Target, small ribosomal subunit protein uS9 from Chloroflexota: MAVRYHEGVGRRKTSSARVRVMTGTGGFTVNDKPAADYFTRLGDMHAIMAPVRAAGLENKLDITVKVIGGGVTGQAGAVVQGLARALVVLDENLRPAMRAQGLLTRDSRMKERKKPGLKRARKAPTYTKR

Starting minibinder, 74 residues: QVPYGHYEASDEFMDALMEGLMELVEERAAEDPGLDDDDLSDLFSGYYQIAVAYIDRHPTEDLDAVIAAVRAHQ

Co-folded model of the target and the binder:
């Protein structure tokens, strides 16, 4: 029997995170350490837990993370994205809650900034709009 | 229950994959300065999904083949 988990990845600048979630009791490891021992800054752990709080799943999941690259704050950002994406894989009905809290990069950012880009958000004379 | 996808790949392989996919994202960022950090995050996640789908179909291929498949998919 294989272990069942739901996986998402995130990226912030040069940092990347691979996040795996499964039903559990609140276990949370980052690079084989307890998450609180890895992300020691108060703001980073608070930000990382935002997807779990938005989902209402505190202490109901076991989470494992592999992060690489960049600084600690960038890694925390990558973890947030990966965790939100993993939760949507776990339960697609969580997508609106993740979007409402701005935790999914494709949907809830400022709408003008990312679409055509050339309306006003990018305003460069180029046609590079992605 | 049937395992999902790439569960059998080693952590070392998957860590190296993540690094390789980040390099592809940096290449795209250099080609298109209009992509912001959130666009690049979406691109990275998409590359990862392509990669793991390829691994599931081709479980014995090495990292270079997986990266080439992602590059070709664009």
């Amino acid at each position: 029997m294989a272990v069942r988990y739901h996986e998402g990845v995130g990226r912030r600048k040069t940092s990347s995170a691979r996040v795996r979630v499964m039903t559990g009791t609140g276990g949370f490891t980052v690079n084989d350490k307890p998450a609180a021992d890895y992300f020691t800054r108060l703001g980073d752990m608070h930000a990382i837990m935002a997807p779990v709080r938005a989902a209402g799943l505190e202490n109901k999941l076991d989470i494992t993370v592999k992060v690489i690259g960049g600084g600690v704050t960038g890694q925390a950002g990558a973890v947030v994205q990966g965790l939100a994406r993993a939760l949507v894989v776990l339960d697609e009905n969580l997508r609106p809650a993740m979007r409402a809290q701005g935790l999914l990069t494709r949907d809830s950012r400022m709408k003008e900034r990312k679409k055509p880009g050339l309306k006003r958000a990018r305003k460069a004379p180029t046609y590079t709009k992605r | 229950q049937v395992p999902y996808g790439h569960y059998e790949a080693s952590d070392e392989f998957m860590d190296a994959l993540m690094e390789g996919l980040m390099e592809l994202v940096e290449e795209r960022a250099a080609e298109d300065p209009g992509l912001d950090d959130d666009d690049l995050s979406d691109l990275f996640s998409g590359y990862y999904q392509i990669a793991v789908a390829y691994i599931d179909r081709h479980p014995t291929e090495d990292l270079d083949a997986v990266i080439a498949a992602v590059r070709a998919h664009q």

The target site spans strands carrying nonpolar Val9 and Ile68, a helix and nearby loops. It is rich in positive charge, including Arg11, Arg18 and Arg85. All structures and outcomes here are computed, and none has been tested experimentally.

Each round mutates the incumbent, the best design so far, and only improvements are carried forward. Mutated residues are the binder's, and their contact partners are the target's.

## Round 1

Pro3 has no steady partner, Asp37 pairs with target Arg11 and Arg12, and Ser45 touches Arg85. What should we expect from Pro3Tyr + Asp37Glu + Ser45Glu?

Prediction: Little effect on binding. Glu45 gains a salt bridge to Arg85 while Glu37 loses the one to Arg12, perhaps an even trade. Tyr3 only grazes the target.

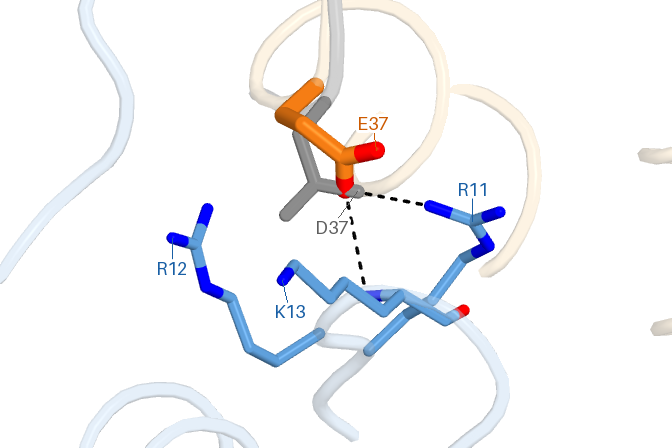
Asp37Glu near target Arg11, Arg12 and Lys13, with the old side chain gray, the new orange and target residues blue. These views use one predicted model apiece and draw its polar contacts as dashes; some don't hold up in repeat predictions, and the text doesn't count them.

## Round 2

Gly34 has no steady partner, while Phe44 covers target Val9, Gly10, Arg11 and Ser16. Does predicted binding rise after Gly34Asp + Phe44Met?

Prediction: No, it stays about level. Met44 keeps Val9 and Arg11, suggesting that a flexible nonpolar chain can replace the ring.

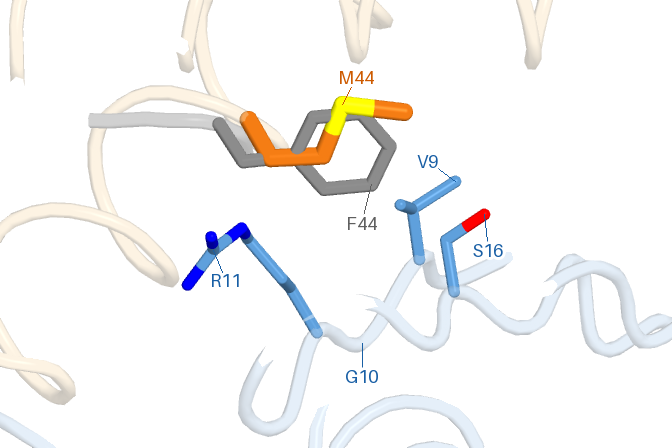
Phe44Met beside target Val9, Gly10, Arg11 and Ser16.

## Round 3

Glu26 pairs with target Arg11, Asp38 touches Thr105, and Asp42 engages Arg85 and Thr105. Is Glu26Trp + Asp38Leu + Asp42Gln a predicted gain?

Prediction: No, it loses binding heavily. No reliable pose emerges, but removing three acids plausibly weakens attraction to this basic site.

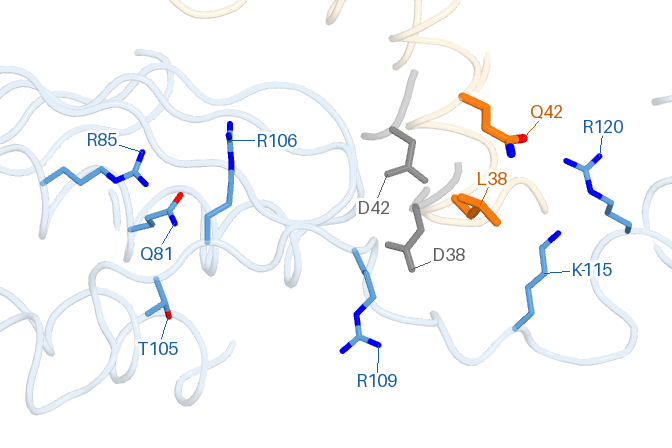
Asp38Leu + Asp42Gln near target Arg85, Thr105 and Arg106.

## Round 4

Asp11 skims the target, Met18 lies against Val9, Ala17 and Arg18, and Leu40 touches Arg11. What is the expected effect of Asp11Glu + Met18Phe + Leu40Phe?

Prediction: Greatly diminished binding. The binder cannot be placed with confidence. Two added rings may crowd the interface, though neither is tested alone.

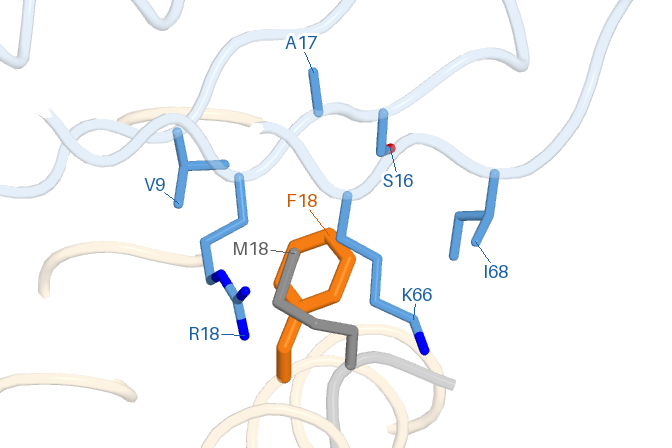
Met18Phe among target Val9, Ala17, Arg18 and Ile68.

## Round 5

Asp11 brushes target Arg18, Arg20 and Lys66, and Glu19 rests on Ile68. Does modelled binding rise after Asp11Tyr + Glu19Ala?

Prediction: No, it falls. Tyr11 only grazes Arg18, and Ala19 loses Ile68. Reduced packing or reduced negative charge could be responsible.

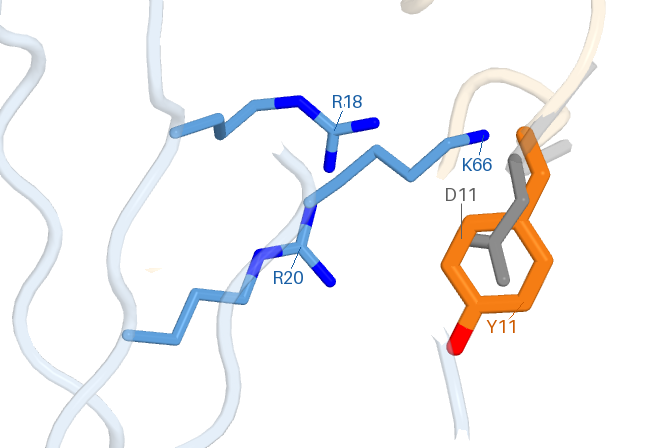
Asp11Tyr near target Arg18, Arg20 and Lys66.

## Round 6

Glu26 forms a salt bridge with target Arg11, and Leu35 lacks a steady partner. Should Glu26Lys + Leu35Gln count as a predicted gain?

Prediction: No, it is roughly neutral. Neither new residue holds a contact, so this bridge appears dispensable.

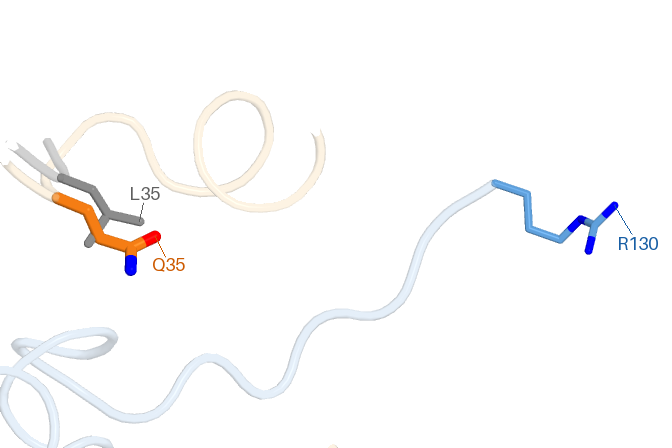
Leu35Gln with target Arg130.

## Round 7

Pro3 has no steady partner. Met18 and Tyr48 both touch target Val9 and Arg18, and Tyr48 hydrogen-bonds to Glu7. What should we expect from Pro3Ser + Met18Phe + Tyr48Gly?

Prediction: Far weaker binding. No dependable pose remains. Glycine removes the ring and can destabilize a helix, making it a plausible but unproven cause.

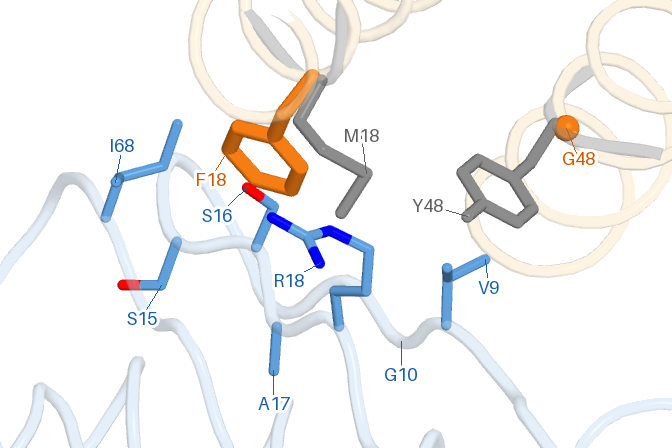
Met18Phe + Tyr48Gly, laid onto the earlier design's pose, near target Val9, Arg18 and Ile68.

## Round 8

Asp15 pairs with target Arg18, Met18 touches Val9, Ala17 and Arg18, and Asp37 bridges Arg11 and Arg12. Does computed binding rise after Asp15Glu + Met18Phe + Asp37Glu?

Prediction: No, it stays about flat. Phe18 adds Ser16 and Ile68, possibly offsetting the lost bridges to Arg18 and Arg12. The ring can evidently fit, so it probably does not explain rounds 4 and 7 alone.

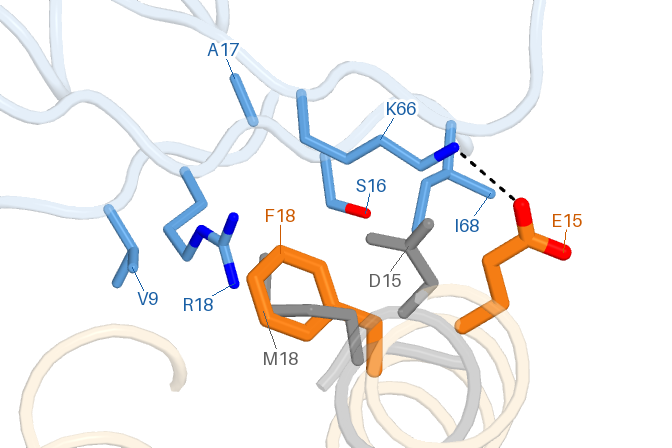
Asp15Glu + Met18Phe near target Ser16, Arg18 and Ile68.

## Round 9

Met22 lies against target Arg11, Thr14 and Ser16, and Ser41 hydrogen-bonds to Gln81 and Arg85. Is Met22Asp + Ser41His expected to gain binding?

Prediction: No, it loses a great deal. Asp22 pairs with Arg11 but leaves Thr14 and Ser16, and His41 loses the Gln81 hydrogen bond. A new salt bridge apparently cannot make up for the disturbed fit.

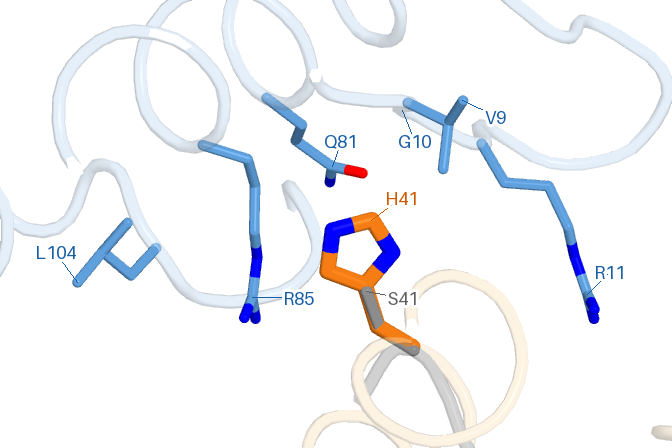
Ser41His near target Gly10, Gln81 and Arg85, with the old binder laid onto the new pose.

## Round 10

Asp15 pairs with target Arg18, and Glu19 touches Ile68. What is the expected effect of Asp15Ile + Glu19Asp?

Prediction: Little change. Ile15 gives up the bridge and settles on Ile68, which Asp19 hardly reaches. The new nonpolar contact may compensate.

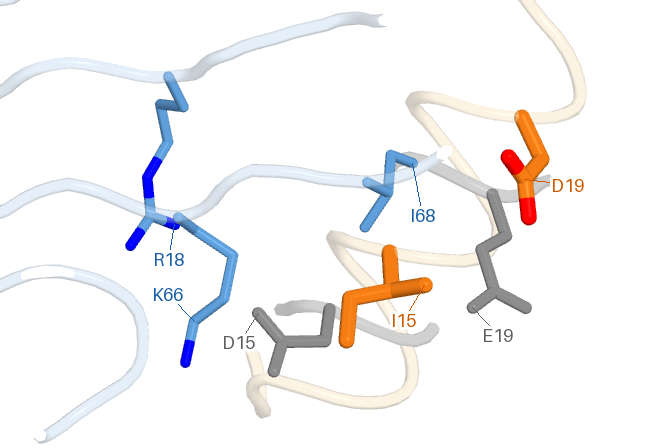
Asp15Ile + Glu19Asp beside target Arg18, Lys66 and Ile68.

## Round 11

Met18 touches target Val9, Ala17 and Arg18, Glu19 touches Ile68, and Ser45 touches Arg85. Does predicted binding rise after Met18Tyr + Glu19Lys + Ser45Asn?

Prediction: No, it falls sharply. Asn45 adds Val9, but Tyr18 keeps only Arg18 and Lys19 just brushes Ile68. Since phenylalanine can fit at position 18, tyrosine's hydroxyl may be unwelcome there.

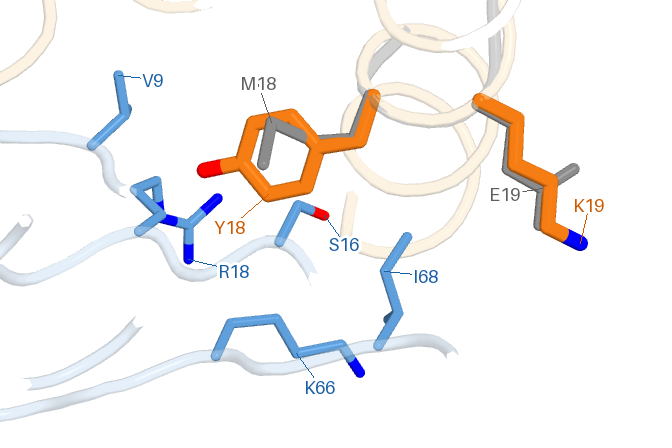
Met18Tyr + Glu19Lys near target Val9, Arg18 and Ile68, with the old binder laid onto the new pose.

## Round 12

Gly34 lacks a steady partner, and Ser45 touches target Arg85. Is Gly34Gln + Ser45Gln a predicted gain?

Prediction: No, it is about neutral. Gln45 still meets Arg85, and neither glutamine finds a new partner, which may explain the tie.

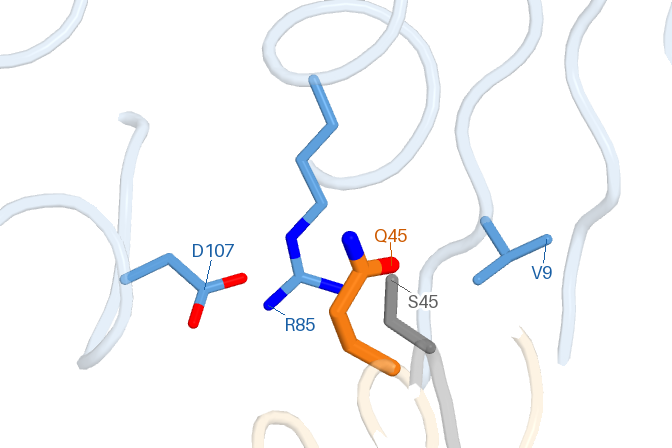
Ser45Gln near target Val9, Arg85 and Asp107.

## Round 13

Asp39 grazes target Lys114, and Ser41 hydrogen-bonds to Gln81 and Arg85. What should we expect from Asp39Glu + Ser41Tyr?

Prediction: Greatly diminished binding. Glu39 touches Lys111 and Tyr41 bonds to Val9's backbone, but the serine's hydrogen bonds and both salt bridges of binder Asp37 vanish. Together with round 9, this suggests that position 41 has little room for a ring.

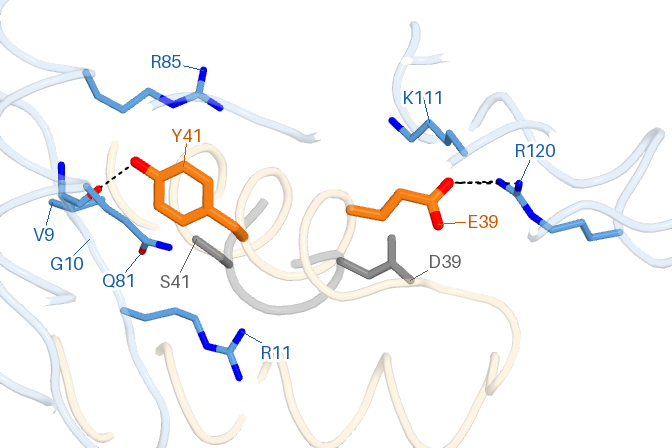
Asp39Glu + Ser41Tyr near target Val9, Gln81, Arg85 and Lys111.

## Round 14

Tyr7 touches target Tyr5, Met22 spans Arg11, Thr14 and Ser16, and Asp36 has no steady partner. Does modelled binding rise after Tyr7Ile + Met22Trp + Asp36Glu?

Prediction: No, it falls. Ile7 loses Tyr5, Trp22 keeps only Arg11, and binder Asp37 loses its bridges. The bulky tryptophan may displace its neighbours.

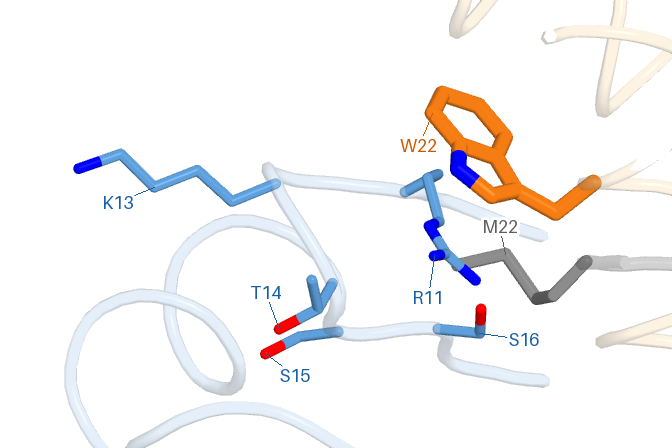
Met22Trp beside target Arg11, Thr14 and Ser16.

## Round 15

Pro3 has no steady partner, Asp15 pairs with target Arg18, and Ser45 touches Arg85. Should Pro3Tyr + Asp15Thr + Ser45Glu count as a predicted gain?

Prediction: Yes, it gains binding and becomes the incumbent. Tyr3 lies against Tyr5 and Glu7, while Glu45 touches Val9 and pairs with Arg85. These contacts may outweigh the bridge Thr15 gives up. Round 1 shares two of these mutations and only ties, so context seems to matter.

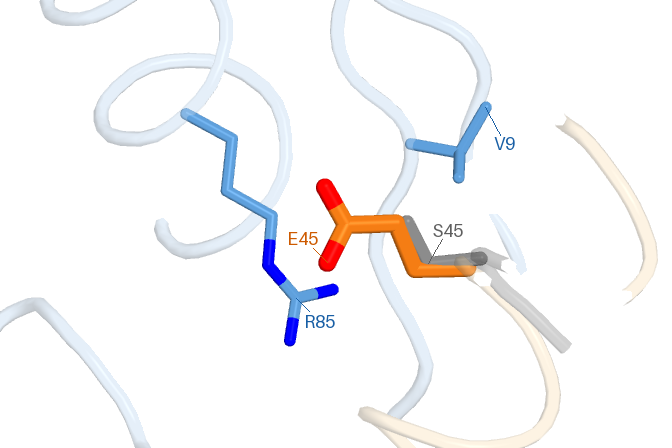
Ser45Glu beside target Val9 and Arg85.

## Round 16

In the new incumbent, Tyr3 touches target Tyr5 and Glu7, Val25 touches Arg11, and Asp39 pairs with Arg113. What is the expected effect of Tyr3Trp + Val25Trp + Asp39Trp?

Prediction: Far weaker binding. Trp3 moves to Arg4, and Trp39 trades its bridge for Lys114 and Pro116. Trp25 keeps Arg11 while binder Glu26 and Leu40 lose it, which suggests crowding.

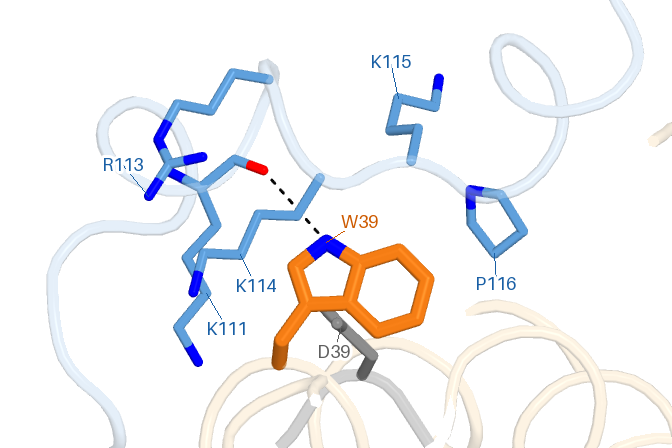
Asp39Trp near target Arg113, Lys114 and Pro116.

## Round 17

Asp38 touches target Thr105, and Asp39 pairs with Arg113. Does computed binding rise after Asp38Met + Asp39Glu?

Prediction: No, it falls. Met38 adds Leu103 and Leu104 and Glu39 keeps the bridge, so the contacts do not explain the drop. Losing the charge at position 38 may matter, as it may in round 3.

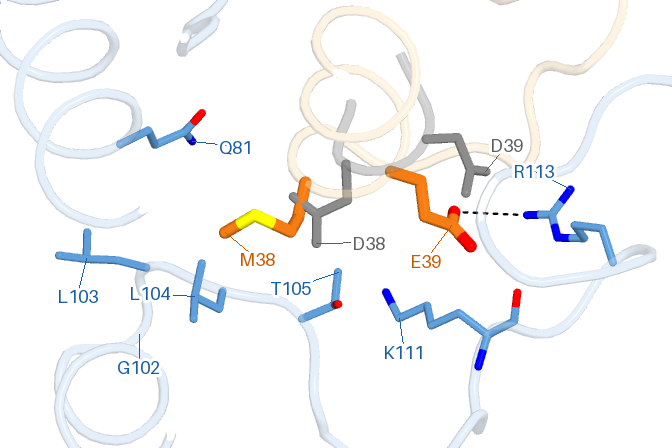
Asp38Met + Asp39Glu near target Leu103, Leu104, Thr105 and Arg113.

## Round 18

Glu19 rests on target Ile68, and Asp37 bridges Arg11 and Arg12. Is Glu19Arg + Asp37Glu expected to gain binding?

Prediction: Yes, it gains and becomes the incumbent. Arg19 keeps Ile68, while Glu37 keeps Arg11 and exchanges Arg12 for a hydrogen bond to Lys13's backbone. Longer reach may help, but Asp37Glu also appears in two ties, and neither mutation is isolated.

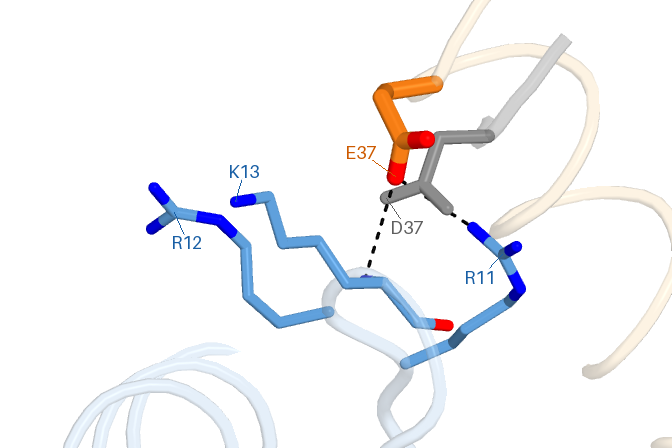
Asp37Glu beside target Arg11, Arg12 and Lys13.

## Round 19

Leu40 lies against target Arg11, and Gln49 has no steady partner. What should we expect from Leu40Lys + Gln49Arg?

Prediction: Little effect. Lys40 still touches Arg11 despite their like charges, and Arg49 skims Val89. A bridge gained between binder Asp39 and target Arg113 may offset the repulsion.

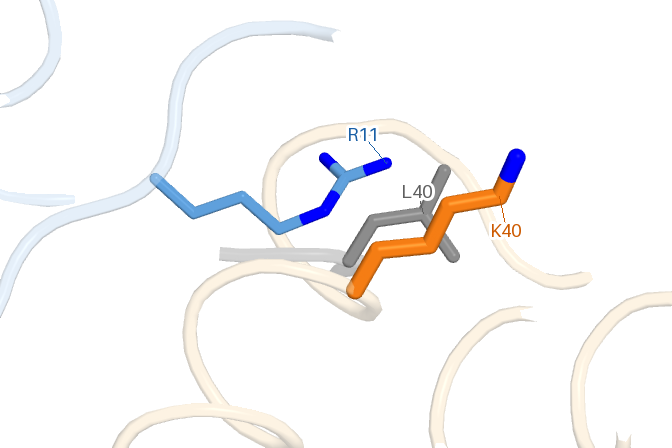
Leu40Lys beside target Arg11.

## What the predictions favor

The best design comes from round 18 and carries Pro3Tyr + Asp15Thr + Glu19Arg + Asp37Glu + Ser45Glu. It is predicted to bind better than the start, with a confidently modelled interface.

Final sequence: QVYYGHYEASDEFMTALMRGLMELVEERAAEDPGLDEDDLSDLFEGYYQIAVAYIDRHPTEDLDAVIAAVRAHQ

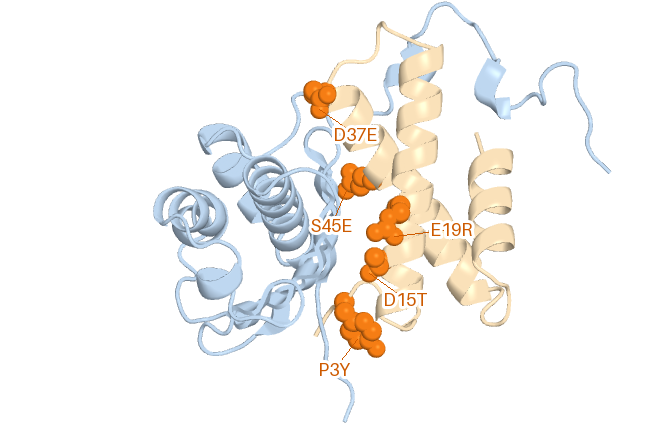
The final complex, with the target pale blue, the binder pale orange and side chains that differ from the start as orange spheres.

The predictions favor a largely nonpolar binder face against the target's strands. That means methionine or phenylalanine at positions 18 and 44, methionine at 22, and Tyr48 hydrogen-bonding to target Glu7. Position 19 appears to benefit from reaching target Ile68.

Alongside this face, they favor acids opposite arginines. Binder Glu37 pairs with target Arg11, Asp38 with Arg106, and both Asp42 and Glu45 with Arg85. Among these acids, binder position 41 seems best kept small and polar, as serine bonding to target Gln81 and Arg85. Binder positions 15 and 34 are more forgiving.

Because mutations always come in groups here, individual blame is an inference. Still, the predictions disfavor rings at 41, aspartate or tryptophan at 22, tyrosine at 18, glycine at 48, several added tryptophans, and stripping the acids from 38 and 42.